# A minibinder at the strand edge of a LytTR family regulator

The target is a LytTR family transcriptional regulator from Bacillota, possibly a single domain of the protein.

Target sequence: MIKVKNKLNETVMISADNILFIEKQKKISLVYTSNRIGKTYKTLYELEAKLGDNFLRVHNSFIVNLDKIRRIREVSRRSYEINFDGYDKAALMSRYKFEEHKHRFPLL

Starting binder, 73 residues: QLNIFEKAIEEILTGKNGQRPEFEIPRKIGEPVSETYTLRDGSTLTITKVLNEDGSVTITYDVNGKTETKTVN

Here is the predicted structure of the unmutated complex.
């Protein structure tokens, strides 16, 4: 469970199993699920420490839930786009993180 | 040293076939996902992935009608 603020600035708890990915935007971290986006001042470093082994820091600005990834696509020599089932927003993965962790995906 | 499947896979991962790599991951047990790639020599690699009940993924490679299958966790 991750404590976040909803769009009404109310405190809500988000189950880790519902998280698709987390994006750092300036001083806040946005927690994306299929039906809501939560906001927290916790850093990605702090959030990594709370989340289980199913979560991976894939980029300076992104943590993804490995159990929710539907597609990984190279979009430049240095970056990959990560898509999630039924969701129109993507995360980014650095080439360094792809090379380090590609064995964790059933890619080929 | 590398067999035909290993050579085809390396070509796709390094982008030597001229295409940026794209990988789909199966999320429904027993429901296959397939991707087809064109290799530099004009032949094709078809990859079919099936998610198993135990969480493993069975991957079938087809190069010019020759097949190889692996299961990964």

Structures and the effects of substitutions are all computed predictions, not measurements.

The binder lays its first strand alongside a target strand: the backbones of binder Pro21, Phe23 and Ile25 hydrogen-bond to target Glu74, Ile72 and Arg70, respectively. Binder Glu22 and Glu24 form salt bridges with target Arg71, while Arg20 and Arg27 lie against the target at either end of this pairing. The target's tail, Pro106 to Leu108, rests between the binder's helix and sheet, where binder Lys49 and Tyr61 hydrogen-bond to its backbone.

Each candidate is built on and compared with the baseline, the best design so far. Substitutions always refer to the binder and are carried forward only when they yield a new baseline.

## Candidate 1

Arg20Lys is predicted to destabilize the complex. The loop arginine lies along target Glu74, Val75 and Ser76, whereas lysine reaches only Glu74. Since the charge is preserved, arginine's length and broad guanidinium group probably matter.

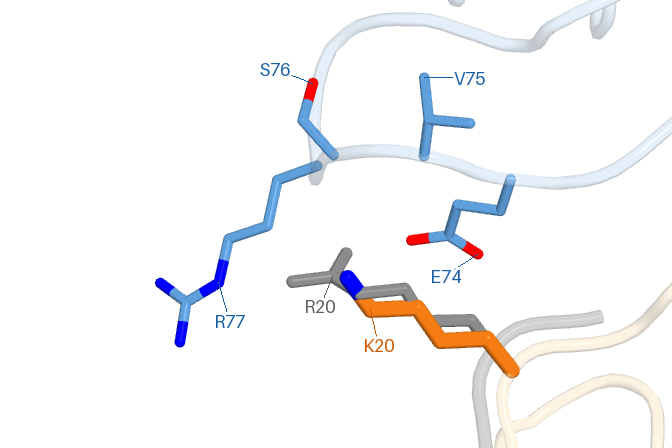
Arg20Lys beside target Glu74, Val75 and Ser76, with the old side chain gray, the new one orange and target residues blue. Each close-up shows one of several predicted models, with close polar atoms joined by dashes; a bond that most other predictions lack is treated as absent in the text.

## Candidate 2

With Leu13Gly, Arg20Gln and Val57Ile, the binder is predicted to bind far worse, and it cannot be placed reliably. Glycine removes a helix side chain that meets target Leu108, glutamine shortens and neutralizes the loop arginine, and isoleucine adds bulk beside target Pro106. Their separate effects are unknown.

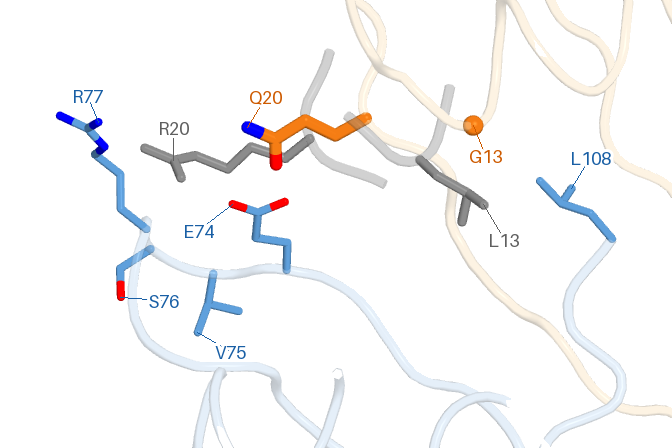
Arg20Gln and Leu13Gly with target Glu74 to Arg77 and Leu108.

## Candidate 3

Arg20Lys, Phe23Leu and Glu24Pro together are predicted to destabilize the complex severely, leaving no dependable binding arrangement. Lysine alone costs less, which implicates the strand substitutions. Leucine may underfill the space among target Ile72, Phe98, Leu107 and Leu108, while proline cannot bridge to target Arg71 and tends to distort strands.

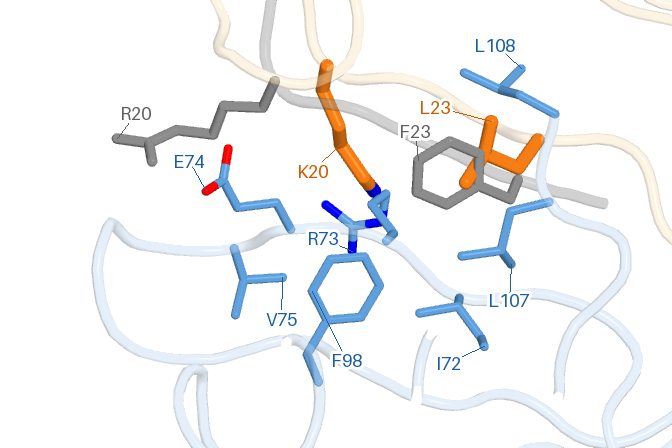
Phe23Leu and Arg20Lys, laid onto the baseline pose, with target Ile72, Glu74, Phe98 and Leu107.

## Candidate 4

The combination of Leu13Ile, Glu22Arg and Ile59Phe is predicted to bind much worse. The binder docks differently, with position 13 leaving target Leu108 for target Ile28, Leu30 and Lys39. In the original arrangement, binder Arg22 would face target Arg71 and Arg73, so repulsion is plausible. The bulky binder Phe59 might also crowd the target's tail.

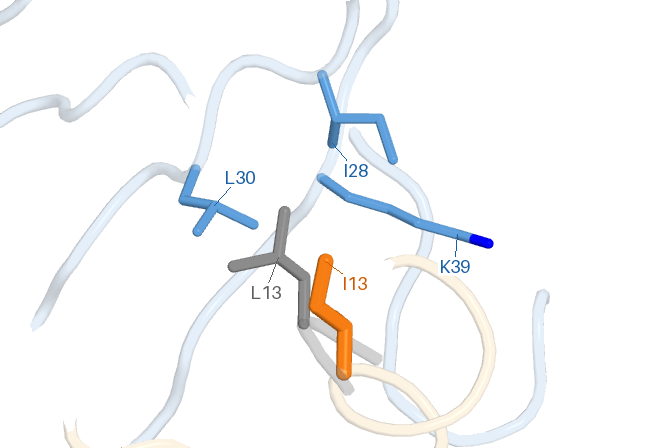
Leu13Ile beside target Ile28, Leu30 and Lys39, with the old binder laid onto the new pose.

## Candidate 5

A large predicted destabilization follows Arg20Met, Glu22Gln and Glu24Gln. Methionine keeps contact with target Glu74 and Val75 but loses Ser76. Both glutamines still meet target Arg71, without the salt bridges. Neutralizing these positions together probably weakens the charge complementarity along the strand.

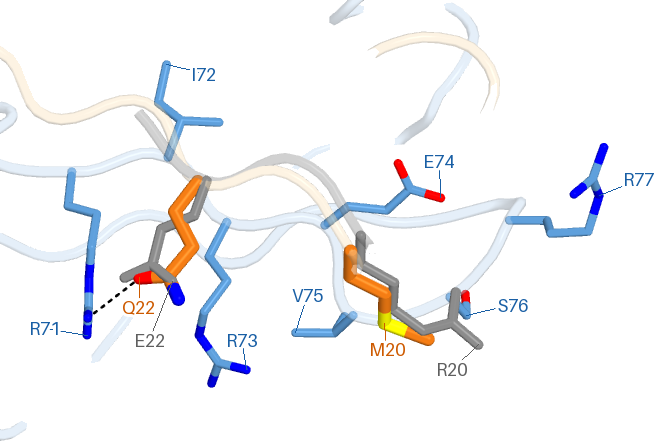
Arg20Met and Glu22Gln along target Arg71 to Arg77.

## Candidate 6

Ile9Met, Ile25Phe and Val72Ile give a binder predicted to bind worse. Positions 9 and 72 keep their target partners, Leu108 and Pro106. The new Phe25 touches more of the target, including Ile72 and Phe105, but binder Phe23 loses target Phe98 and binder Arg27 loses its bond to target Leu66. The larger ring may displace its neighbors.

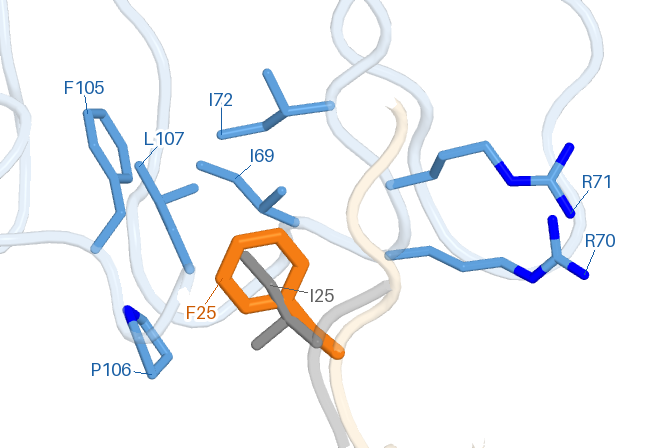
Ile25Phe among target Ile69 to Ile72, Phe105 and Pro106.

## Candidate 7

Tyr61Leu is predicted to stabilize the complex and becomes the baseline. The tyrosine, in the fourth strand, touches target Leu108 and hydrogen-bonds to its backbone; leucine makes no lasting target contact. However, binder Ile59 now rests against Leu108, and binder Arg20 gains a salt bridge with target Glu74. Removing the ring may let the tail settle better, though the contacts give no clear explanation.

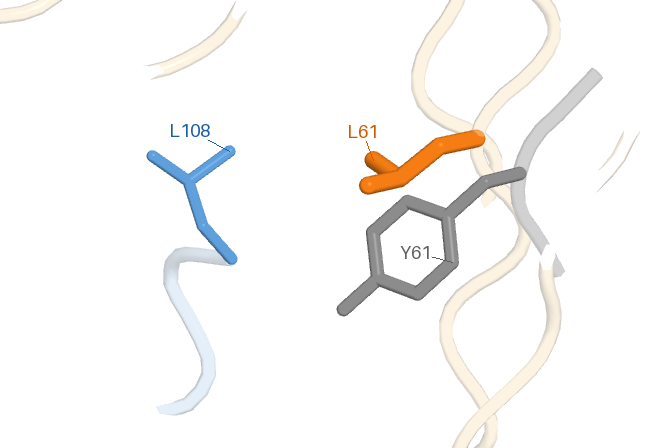
Tyr61Leu beside target Leu108.

## Candidate 8

Arg27Glu, Lys49Ile and Lys70Pro are predicted to destabilize the complex greatly, and its geometry becomes uncertain. Each removes a side chain that donates hydrogen bonds to the target backbone: Arg27 to Leu66 and Ile69, Lys49 to Pro106 and Leu107, and Lys70 to Leu108. None of the replacements can do this, and the glutamate may also repel target Asp67.

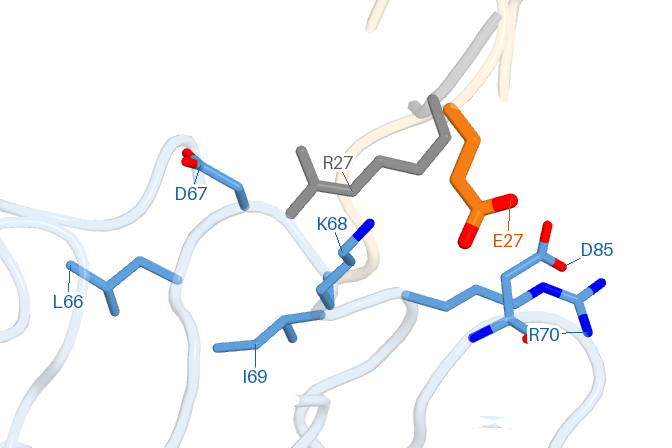
Arg27Glu, laid onto the baseline pose, with target Leu66 to Arg70 and Asp85.

## Candidate 9

Carrying Pro21Ile, Glu24Gln and Val72Phe, this candidate is predicted to bind far worse. Position 21 retains its backbone bond to target Glu74, but binder Gln24 only grazes target Arg70 and Arg71, and binder Phe72 gives up target Pro106. The lost salt bridge to Arg71 and a poorer fit at the tail could both contribute.

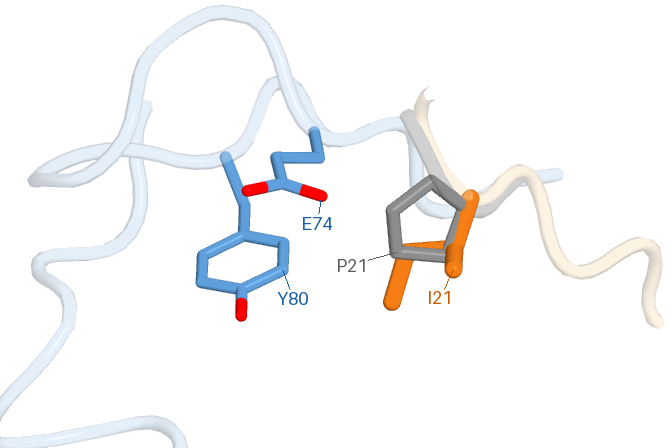
Pro21Ile with target Glu74 and Tyr80.

## Candidate 10

Arg20Thr, Pro21Ala and Val57Ile bring a large predicted destabilization. Binder Ala21 preserves the backbone pairing, and Ile57 still meets target Pro106. Threonine, however, is too short to cover target Glu74 to Ser76 and cannot form a salt bridge, making it the likeliest cause.

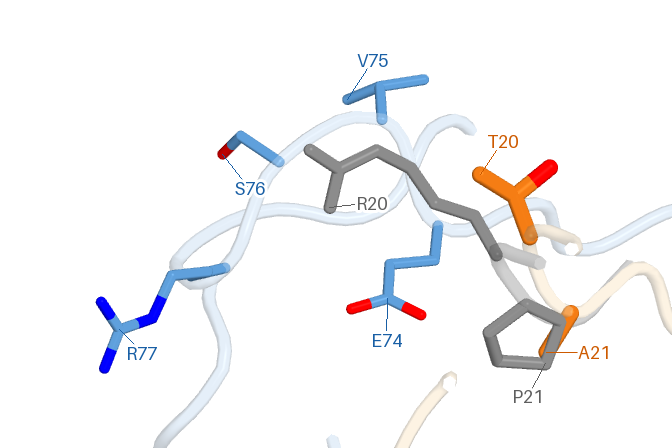
Arg20Thr and Pro21Ala beside target Glu74 to Arg77.

## Candidate 11

Pro21Leu is predicted to bind about as well as the baseline, which stays in place. Leucine keeps the backbone pairing with target Glu74 and, having the amide hydrogen that proline lacks, can bond further to that residue. Meanwhile, binder Arg20 trades its Glu74 salt bridge for a bond to the backbone of target Val75. Gain and loss may cancel.

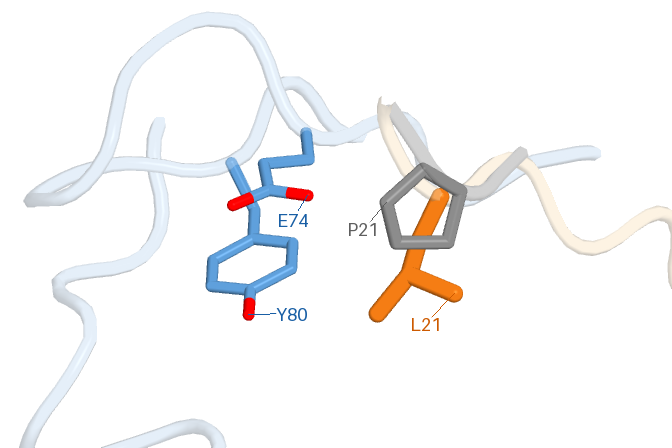
Pro21Leu with target Glu74 and Tyr80.

## Candidate 12

With Pro21Ala, Phe23Arg and Lys70Asp, the complex is predicted to be far less stable, and no reliable placement emerges. Arginine would bring charge into the nonpolar patch of target Phe98, Leu107 and Leu108. Aspartate cannot replace the lysine's hydrogen bond to the Leu108 backbone. Either could be costly.

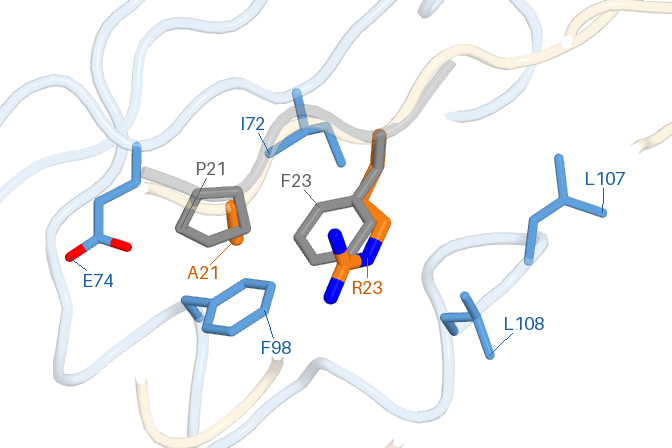
Phe23Arg and Pro21Ala with target Ile72, Glu74, Phe98 and Leu107.

## Candidate 13

The binder bearing Arg20Ala, Pro21His and Glu24Tyr is predicted to bind much worse, and its position on the target is unresolved. These substitutions remove the side chains that form salt bridges with target Glu74 and Arg71, plausibly loosening the strand pairing. The histidine's role is unknown.

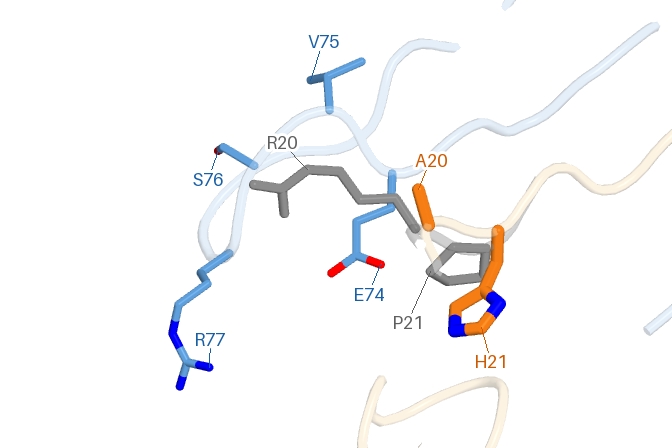
Pro21His and Arg20Ala beside target Glu74 to Arg77.

## Candidate 14

Arg20Val, Pro21Val and Phe23Leu are predicted to destabilize the complex sharply, again without a trustworthy arrangement. Valine at 20 lacks the reach and charge to engage target Glu74 as arginine does, and leucine offers target Phe98 less surface than an aromatic ring. Neither explanation is tested separately.

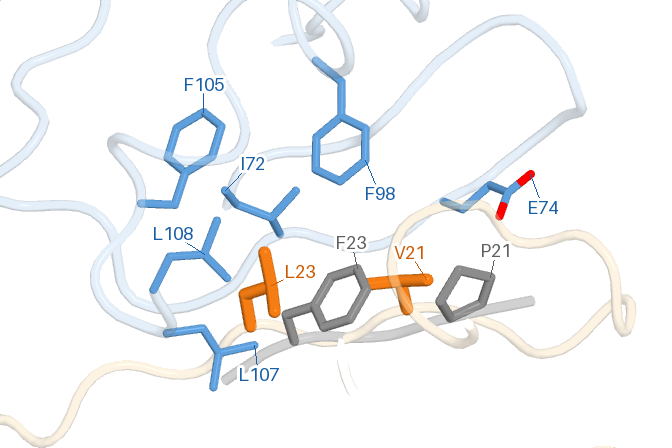
Phe23Leu and Pro21Val with target Ile72, Glu74, Phe98 and Leu107.

## Candidate 15

Far worse binding is predicted for Ile9His, Pro21Thr and Phe23Leu. Binder Thr21 adds hydrogen bonding to target Glu74, but His9 leaves target Leu108 for Lys102, and Leu23 keeps target Leu107 while losing Phe98 and Leu108. The salt bridge from binder Glu24 also disappears. Extra polar bonding apparently does not offset these losses.

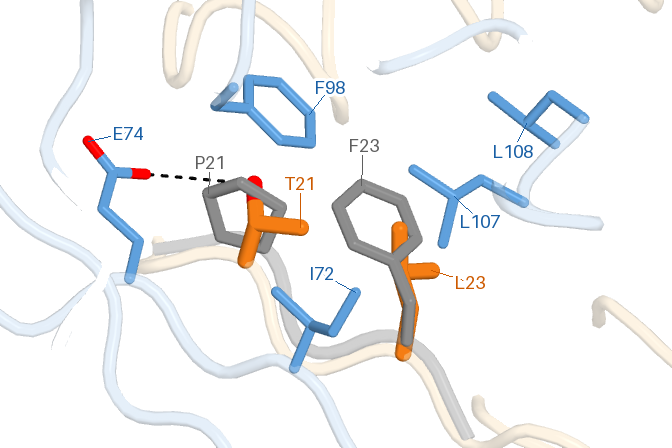
Phe23Leu and Pro21Thr with target Ile72, Glu74, Phe98 and Leu107.

## Candidate 16

Gly15Arg, Pro21Leu and Lys49Arg are predicted to stabilize the complex, and all enter the baseline. Where the loop glycine makes no steady contact, arginine forms a salt bridge with target Glu74 and a hydrogen bond with Tyr80, despite the like charge of nearby target Arg95. Binder Arg49 preserves the lysine's bonds to the tail. Since Pro21Leu alone is neutral, Arg15 is a plausible source of the gain, although it is never tested alone.

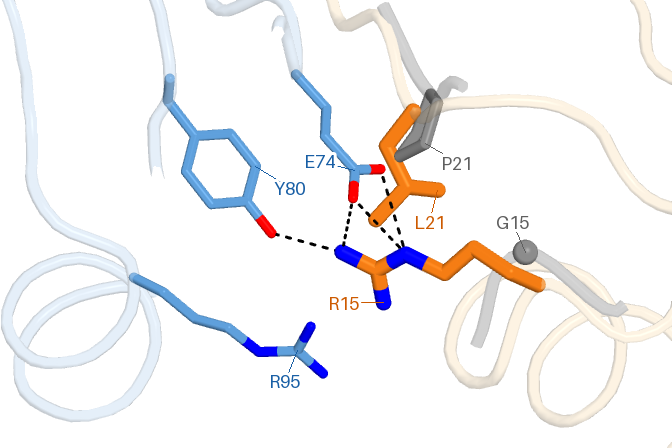
Pro21Leu and Gly15Arg with target Glu74, Tyr80 and Arg95.

## Candidate 17

With Glu22Ile, Leu61Lys and Glu68Gln, the binder is predicted to bind better, making this the new baseline. Isoleucine gives up a salt bridge but still lies against target Arg71 and Arg73, and its branched shape suits a strand. Binder Phe23, Glu24 and Ile25 gain side-chain contacts along the target strand. Binder Lys61 reaches target Leu108, while position 68 remains out of contact. The credit cannot be divided.

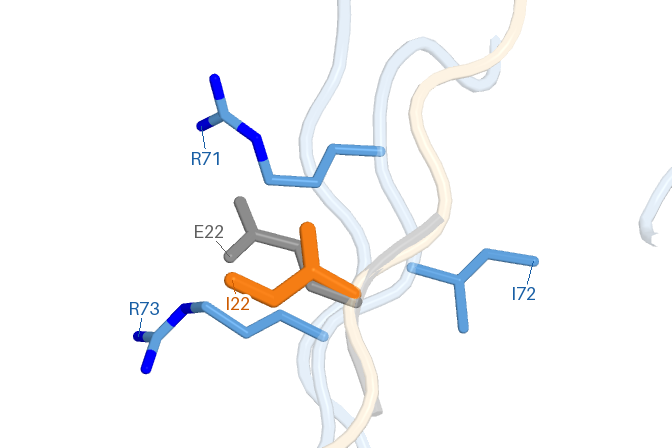
Glu22Ile beside target Arg71, Ile72 and Arg73.

## What the target asks of a binder

Candidate 17 is the best design overall and is predicted to bind far better than the start, with a confidently modelled interface. It carries Gly15Arg, Pro21Leu, Glu22Ile, Lys49Arg, Tyr61Lys and Glu68Gln.

Final binder: QLNIFEKAIEEILTRKNGQRLIFEIPRKIGEPVSETYTLRDGSTLTITRVLNEDGSVTITKDVNGKTQTKTVN

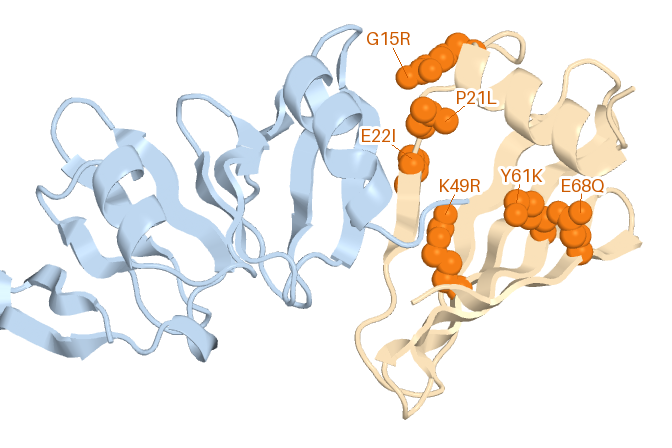
The final complex, with the target pale blue, the binder pale orange and side chains that differ from the start as orange spheres.

The predictions favor backbone pairing between binder positions 21 to 25 and target Arg70 to Glu74. Along this strand, they favor phenylalanine at 23 against target Phe98, glutamate at 24 beside target Arg70 and Arg71, and isoleucine at 25. Position 21 accepts proline or leucine, and position 22 need not be acidic.

Binder arginines flank the pairing: 15 and 20 near target Glu74, and 27 at the backbone of target Asp67 and Ile69. The target's tail is held by aliphatic side chains at binder positions 9, 13, 57, 59 and 72, with basic hydrogen-bond donors at 49 and 70. At 61, leucine is favored over tyrosine, and lysine also fits.

Replacing binder Arg20 is disfavored in every candidate that does so. On the weaker evidence of combined substitutions, the predictions also argue against replacing Phe23 or Glu24, placing positive charge at 22, introducing aromatic bulk at 25, 59 or 72, and stripping the donors from 27, 49 and 70.